Substitutions in a nanobody designed against FliS

The target was FliS, a bacterial flagellar secretion chaperone, and the starting design was a nanobody of 118 residues. The structures and the effects on binding described here all came from computation, and nothing was measured. Residues are numbered sequentially along each chain, not by an antibody scheme.

Target sequence: MNSAMEYRRVEINTSDKVRIVSLLYDGAISFMRMALQGIEDGDIVSKGLYIGKATSIVGELSSSLDMETGGEISPNLKRLYDFILDRLFHANMRNDRDAMDVAIKVLDVLRDAWKDIEKNQHCRPAVEGRPLGMGVRV

Starting design: EVQLVESGGGLVQAGGSLRLSCAASGSIILTVISRWYRQAPGKQRELVASIDLLGNTNYVDSVKGRFTISRDNAENTLYLQMNSLKPEDTAVYYCWDAILTGRLSSYWGQGTQVTVSS

Predicted complex (target, then binder):
């Protein structure tokens, strides 16, 4: 019944959503680079910590797209996120620097595309649905 | 569920210092952005300072050089160090966090009063 909800959570507004997604990309890449350094240093604790953080970020990005009911582009983007998650898993299990490098490169491409969307949002004359990658509107 | 609780407010003489804290409780995977806002009586709430997960900070011009925002990620606690306080800093201060739990959402604290007397 009523439950709903008293909770102190507030829906994130549209401009914050776009900025936050950009920060999630930046954060995930930064954590992946820190994990890569952990692999190079033989620091298993640091590697695991930062891969865990990167994995959580990519998982949230992927889940937000699932909830958005996107078109054909959304399934392609979800496939890229799943690929990144797979590379992170292998980087963690095998200390595989190449898997990590690939994950970083793919995510870097997505980040650049998202930053273009962020710039266009500041210049757009009207607001409405978001470009590809704006799965956070839920 | 996440709850944000501010503390550290109070009455202080002009030129004094206060340190505000905002403790976040609950199952938090990651805090993406943290902000302090303030609202003086009869005025709109205004952004004071922000810090993001990369450590980048921003401040409103009226507090630059006097206020410092920081965050302790291990304790999920946001801070605002307020030095050289002025009567115009008098307001209720609110923390705001964008937090990843199972979904990404934003949260407000209930506020803490800061009063700077001359």
């Amino acid at each position: 019944m009523n439950s709903a909800m008293e909770y102190r959570r507030v829906e994130i507004n549209t401009s914050d959503k776009v900025r936050i997604v950009s920060l999630l990309y930046d954060g995930a890449i930064s954590f992946m680079r820190m994990a890569l350094q952990g692999i190079e240093d033989g620091d298993i604790v640091s590697k695991g910590l930062y891969i865990g953080k990167a994995t959580s970020i990519v998982g949230e990005l992927s889940s937000s797209l699932d909830m958005e009911t996107g078109g054909e582009i959304s399934p392609n983007l979800k496939r890229l996120y799943d690929f990144i998650l797979d590379r992170l898993f292998h980087a963690n299990m095998r200390n595989d620097r190449d898997a990590m490098d690939v994950a970083i490169k793919v995510l870097d491409v997505l980040r650049d595309a998202w930053k273009d969307i962020e710039k266009n949002q500041h210049c757009r004359p009207a607001v409405e649905g978001r470009p590809l990658g704006m799965g956070v509107r839920v | 569920e996440v709850q944000l609780v501010e503390s550290g407010g109070g009455l202080v003489q002009a030129g004094g210092s206060l340190r505000l804290s905002c403790a976040a409780s609950g199952s938090i995977i990651l805090t993406v952005i943290s902000r302090w806002y303030r609202q003086a009586p009869g005025k709109q709430r205004e952004l004071v300072a922000s810090i993001d997960l990369l450590g980048n900070t921003n401040y409103v011009d009226s507090v630059k050089g006097r206020f410092t925002i920081s965050r302790d990620n291990a304790e999920n606690t946001l801070y605002l160090q307020m030095n050289s306080l002025k009567p115009e800093d008098t307001a209720v201060y609110y923390c705001w966090d964008a937090i990843l739990t199972g979904r990404l959402s934003s949260y407000w604290g209930q506020g803490t009063q800061v009063t700077v007397s001359s």

The nanobody sat against a mostly helical surface. In CDR1, its L30 rested on target I57, while V32 and I33 covered target I20 and L23. Binder R35 formed a salt bridge with target D16 but also lay near the like charge of target R19. In CDR2, D52 lay against target L23 and L54 against target D26. In CDR3, L100 touched target E60, and L104 packed against target I12 and I20 and made a backbone hydrogen bond to E60. Binder residues S105 to W108 ran alongside the target loop holding R9 and V10.

The first trial, L30->S, was predicted to be harmful. The leucine had rested on target I57, and with serine the complex could no longer be modelled reliably. Serine is short and polar, so the likely cost was the loss of hydrophobic cover for that isoleucine. The starting design remained the running best.

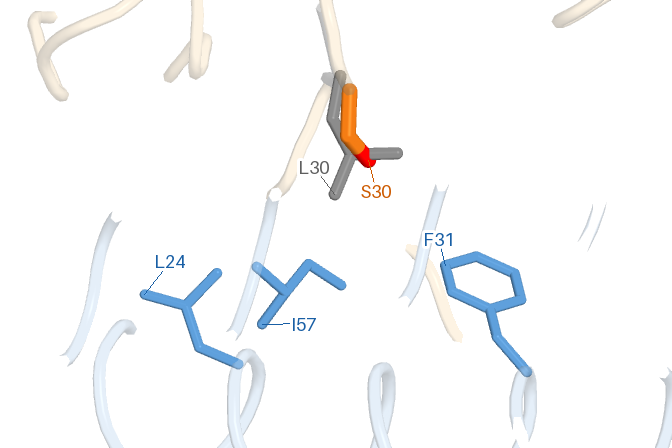
L30->S is shown near target L24, F31 and I57, with the old side chain in gray, the new one in orange and target residues in blue. Throughout, dashed lines are the polar contacts of just the one model drawn; the description keeps to bonds found in a majority of the models.

With D52->Y, predicted binding was reduced. The aspartate had lain against target L23, and the tyrosine variant had no dependable placement. A large ring may not have fitted where a short acidic side chain had been, and the change also removed a negative charge near target R19. It was not kept.

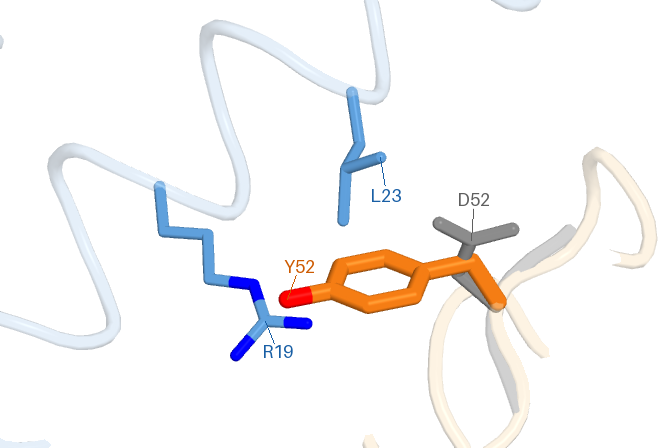
D52->Y is shown with target R19 and L23, the variant laid onto the earlier design's pose.

The third trial, I29->V + L53->M + S105->T, was predicted to bind far better. Binder L53 had only grazed target L23 and G27, whereas M53 packed against L23, L24, F31 and I57. Methionine is long and flexible, which plausibly let it settle into this hydrophobic patch. Binder V29 made a backbone hydrogen bond to target K53, where I29 had merely brushed target S56, and T105 leaned on target R9 as the serine had. Elsewhere, binder L100 gained target S56 and V32 lost target I20. The methionine was an appealing explanation, but no substitution was tested alone. All three were carried forward in the new running best.

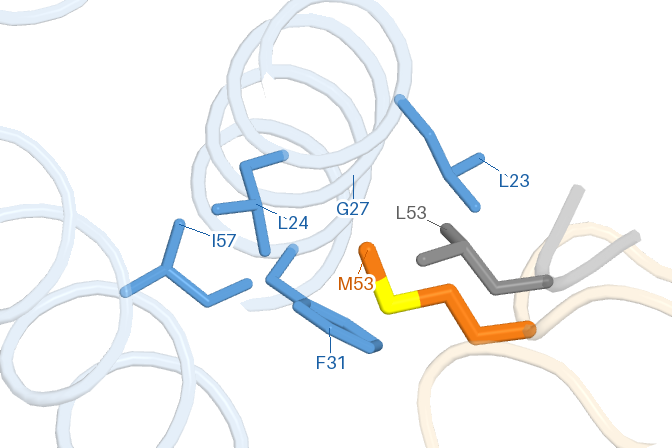
L53->M is shown among target L23, L24, G27, F31 and I57.

Next, L100->Q + L104->F + Y107->R ranked far lower. Binder L100 had lain against target S56 and E60, L104 against I12 and E60, and Y107 against R9. The variant's position was too uncertain to show what replaced these contacts. Glutamine added polarity, phenylalanine added bulk, and arginine could have put a positive charge beside target R9, so any of them might have contributed. The running best stood.

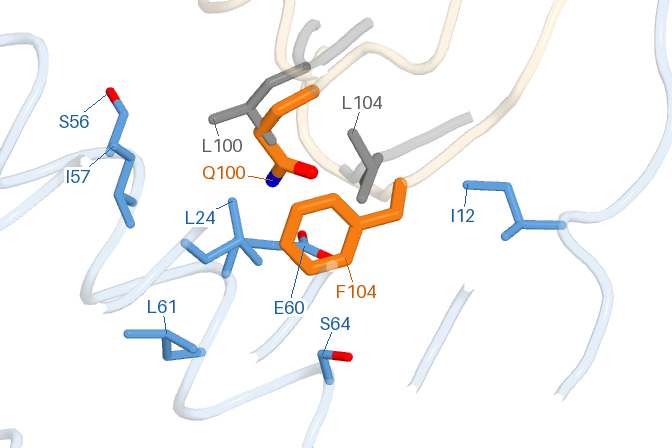
L104->F and L100->Q are laid onto the earlier design's pose, with target I12, L24, S56, I57, E60, L61 and S64.

The combination V32->F + L104->D + S106->W was predicted to destabilize the complex greatly. Binder V32 had fitted against target L23 and L24, L104 had touched target I12 and E60, and S106 had hydrogen bonded to the backbone of target V10. No trustworthy arrangement emerged for the variant. The aromatic rings may have crowded places that suited small side chains, and the aspartate may have been repelled by E60. None of the three was retained.

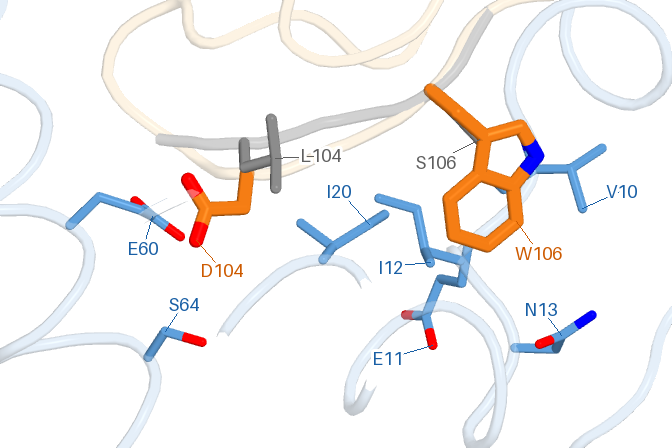
S106->W and L104->D are laid onto the earlier design's pose, with target V10, E11, I12, N13, I20, E60 and S64.

In the sixth trial, L30->G + M53->F was predicted to bind far worse. Both original side chains had rested on target F31 and I57, and M53 had also reached L23 and L24. The variant could not be placed with confidence. Glycine removed a hydrophobic side chain, echoing the earlier serine, while a rigid phenylalanine may have fitted less easily than methionine. The pair was dropped.

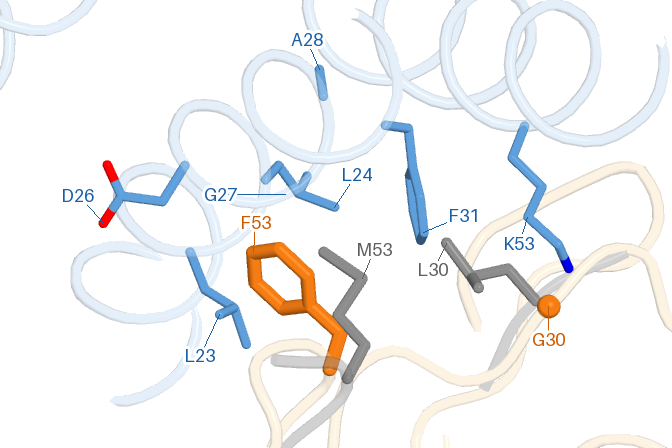
M53->F and L30->G are laid onto the earlier design's pose, with target L23, L24, D26, G27, A28, F31 and K53.

The substitution N56->D left predicted binding essentially unchanged. Neither asparagine nor aspartate at this CDR2 position made a lasting contact with the target, which probably explains why the added charge mattered so little. The running best kept N56.

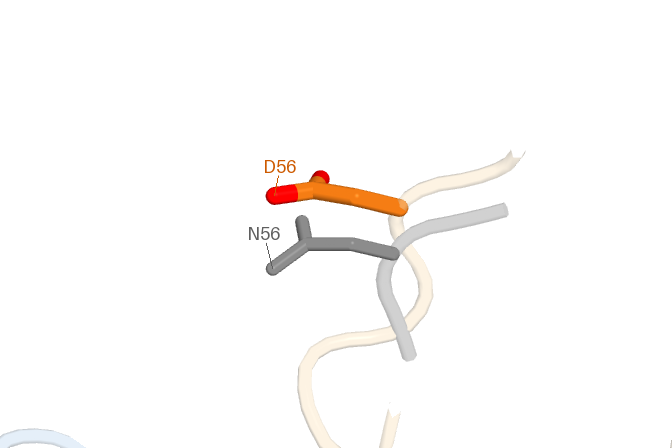
N56->D is shown with no target residue close enough to be drawn.

With L54->H, predicted binding was improved. The leucine had lain against target L23 and D26, and the histidine kept the packing on D26 while adding a hydrogen bond to it. A polar ring able to donate such a bond suits a carboxylate better than leucine does. The nanobody also shifted: its I28 gained a backbone hydrogen bond to target K53, and V29 settled against target K53 and S56. In exchange, binder L30 lost target I57, V32 lost L24, and M53 lost F31. The gain belonged to this one substitution, though it may have come partly through the shift. This variant became the running best.

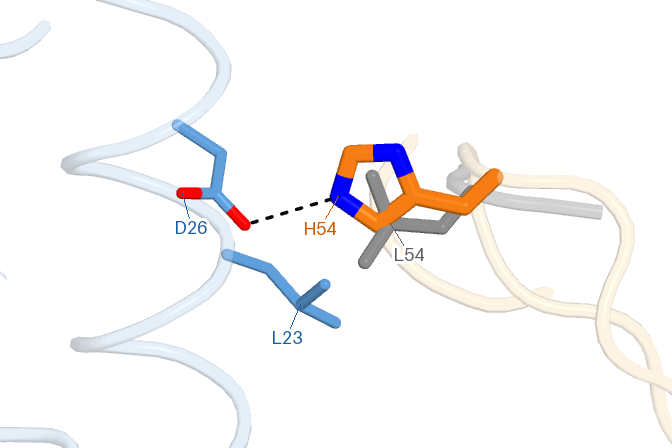
L54->H is shown with target L23 and D26, the old binder laid onto the new pose.

The ninth trial, H54->N + N56->D + T101->G, was predicted to be harmless but no better. Binder N54 kept the hydrogen bond to target D26 without the ring's packing. Binder D56 just reached target R19, and position 101 stayed off the target before and after. Binder T105 and S106 gained hydrogen bonds to the backbone of target V10, T105 packed on target R9, and binder R103 no longer lay close to the like charge of R9. Gains and losses may have cancelled, and the running best did not change.

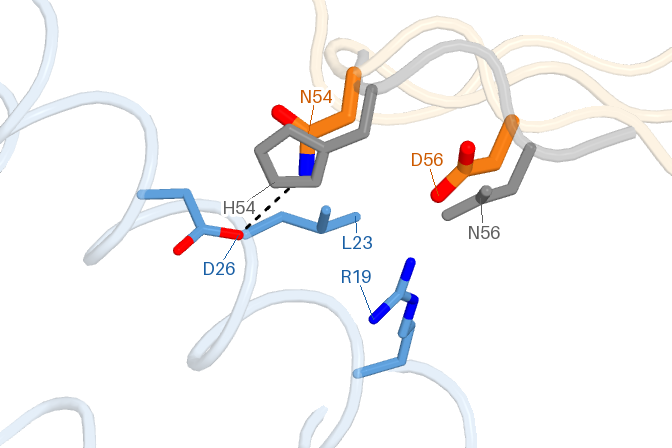
H54->N and N56->D are shown with target R19, L23 and D26.

On its own, H54->N ranked lower. Asparagine again hydrogen bonded to target D26 without packing against it, and binder I28 lost its backbone bond to target K53. Histidine therefore seemed to offer more than a hydrogen bond, perhaps through its flat, broader side chain. The comparison also suggested that N56->D, T101->G or both had offset this cost in the previous trial. H54 stayed.

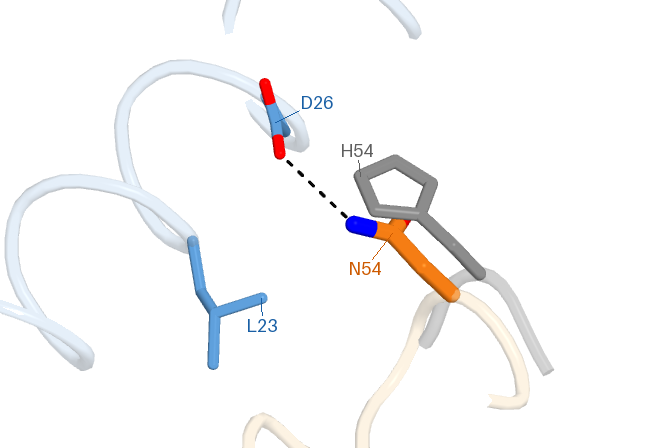
H54->N is shown with target L23 and D26.

The pair A98->L + T101->G was predicted to stabilize the complex. Binder A98 had made no steady contact, but the longer leucine reached target I20, a natural hydrophobic partner. Position 101 still did not engage the target, although glycine may have let CDR3 bend differently. The pose shifted, and binder R103 again lost its unfavorable closeness to target R9. The credit could not be divided between the two substitutions, and both entered the running best.

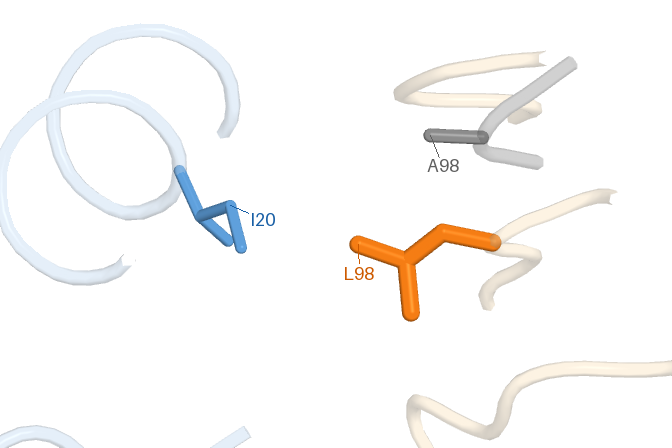
A98->L is shown with target I20.

Predicted binding was about the same after T105->R. The threonine had by now no stable contact, and the arginine stretched far enough to lie against target Y7. That added contact brought no clear benefit, so T105 was retained.

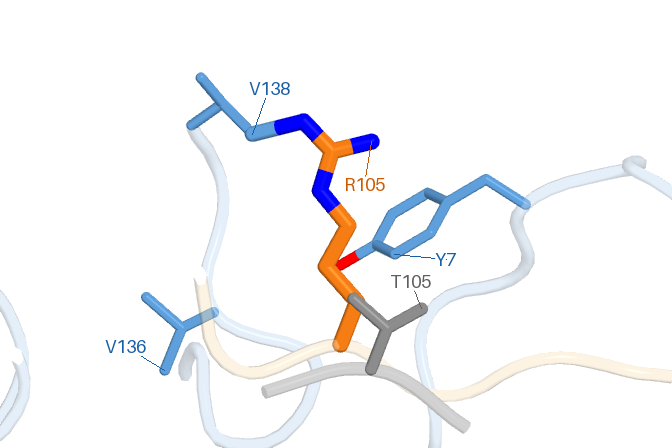
T105->R is shown with target Y7, V136 and V138.

The thirteenth trial, V29->D + L30->M + L104->I, was predicted to be very harmful. Binder D29 traded valine's packing on target K53 and S56 for a salt bridge with K53, and M30 touched target I57 in place of F31. Binder I104 packed on target L24 and E60 but lacked the backbone hydrogen bond to E60, and binder I28 lost its own to target K53. The lost backbone bonds may have outweighed the salt bridge, since pairing charges must repay the cost of shedding water. The running best was left as it was.

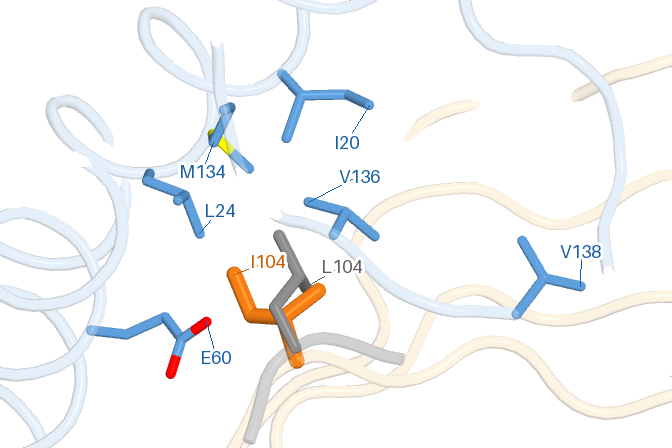
L104->I is shown with target I20, L24, E60, M134, V136 and V138.

With L104->D + S106->D, the design was predicted to bind much worse. Binder L104 had packed against target E60 and bonded to it through the backbone, while S106 had lightly touched target R9 and V10. Neither aspartate held on to the target, and a new backbone hydrogen bond from binder V29 to target K53 did not compensate. Repulsion between D104 and E60 was a plausible cause, consistent with the earlier variant carrying D104. Both substitutions were discarded.

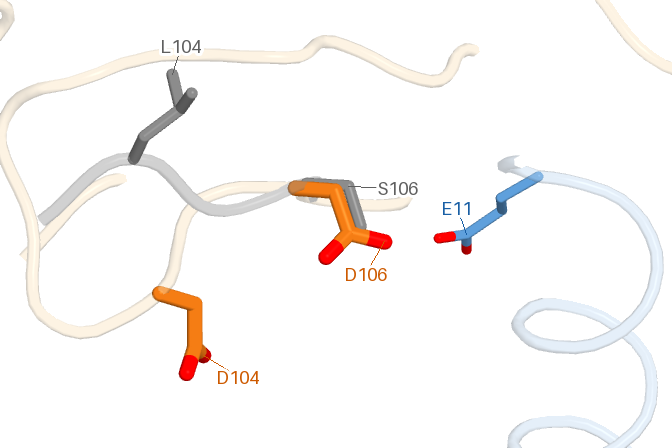
L104->D and S106->D are shown with target E11, the old binder laid onto the new pose.

The substitutions I28->A + R103->Y + L104->I together ranked far lower. Binder I28 had made a backbone hydrogen bond to target K53, R103 had skimmed target E60, and L104 had both packed on and bonded to E60. The variant yielded no reliable pose, so its contacts could not explain the result. Isoleucine branches close to the backbone and may have disturbed the loop at 104, but it was never tried alone. The running best was kept.

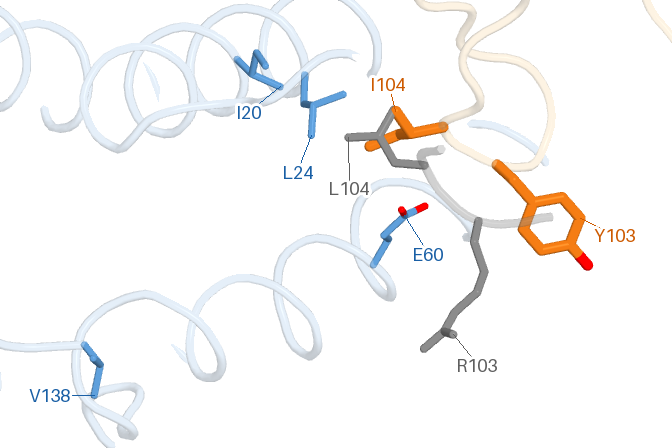
L104->I and R103->Y are shown with target I20, L24, E60 and V138.

The best design overall came from the eleventh trial and carried I29->V + L53->M + L54->H + A98->L + T101->G + S105->T. It was predicted to bind far better than the start, with a confidently modelled interface.

Final design: EVQLVESGGGLVQAGGSLRLSCAASGSIVLTVISRWYRQAPGKQRELVASIDMHGNTNYVDSVKGRFTISRDNAENTLYLQMNSLKPEDTAVYYCWDLILGGRLTSYWGQGTQVTVSS

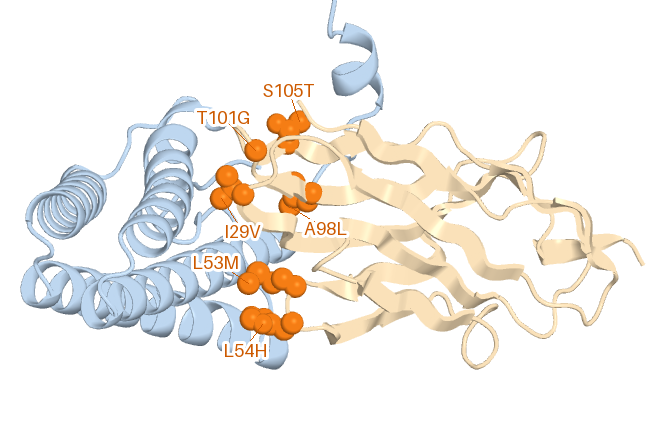
The whole final complex is shown with the target in pale blue, the binder in pale orange and the side chains that differ from the start as orange spheres.

The predictions favored aliphatic side chains over the target's hydrophobic helical surface: binder L30 on F31, V32, I33 and M53 on L23, L98 on I20, and L100 on S56, I57 and E60. Around that core they favored histidine at binder position 54, both packing on and hydrogen bonding to target D26. The final model also held salt bridges from binder R35 to target D16 and from D52 to R19, along with backbone hydrogen bonds from binder I28 to target K53 and from L104 to E60. Binder positions 56 and 105 tolerated the changes tried.

The predictions argued against a small side chain at binder position 30, tyrosine at 52, and asparagine as a lone replacement for H54. Every variant that replaced L104 ranked far lower, as did those with aromatic rings at 32, 53 or 106, although all of these carried other substitutions too. The safest modelled choice was to keep L104, avoid an acidic side chain beside target E60, and preserve the close aliphatic packing and the backbone hydrogen bonds.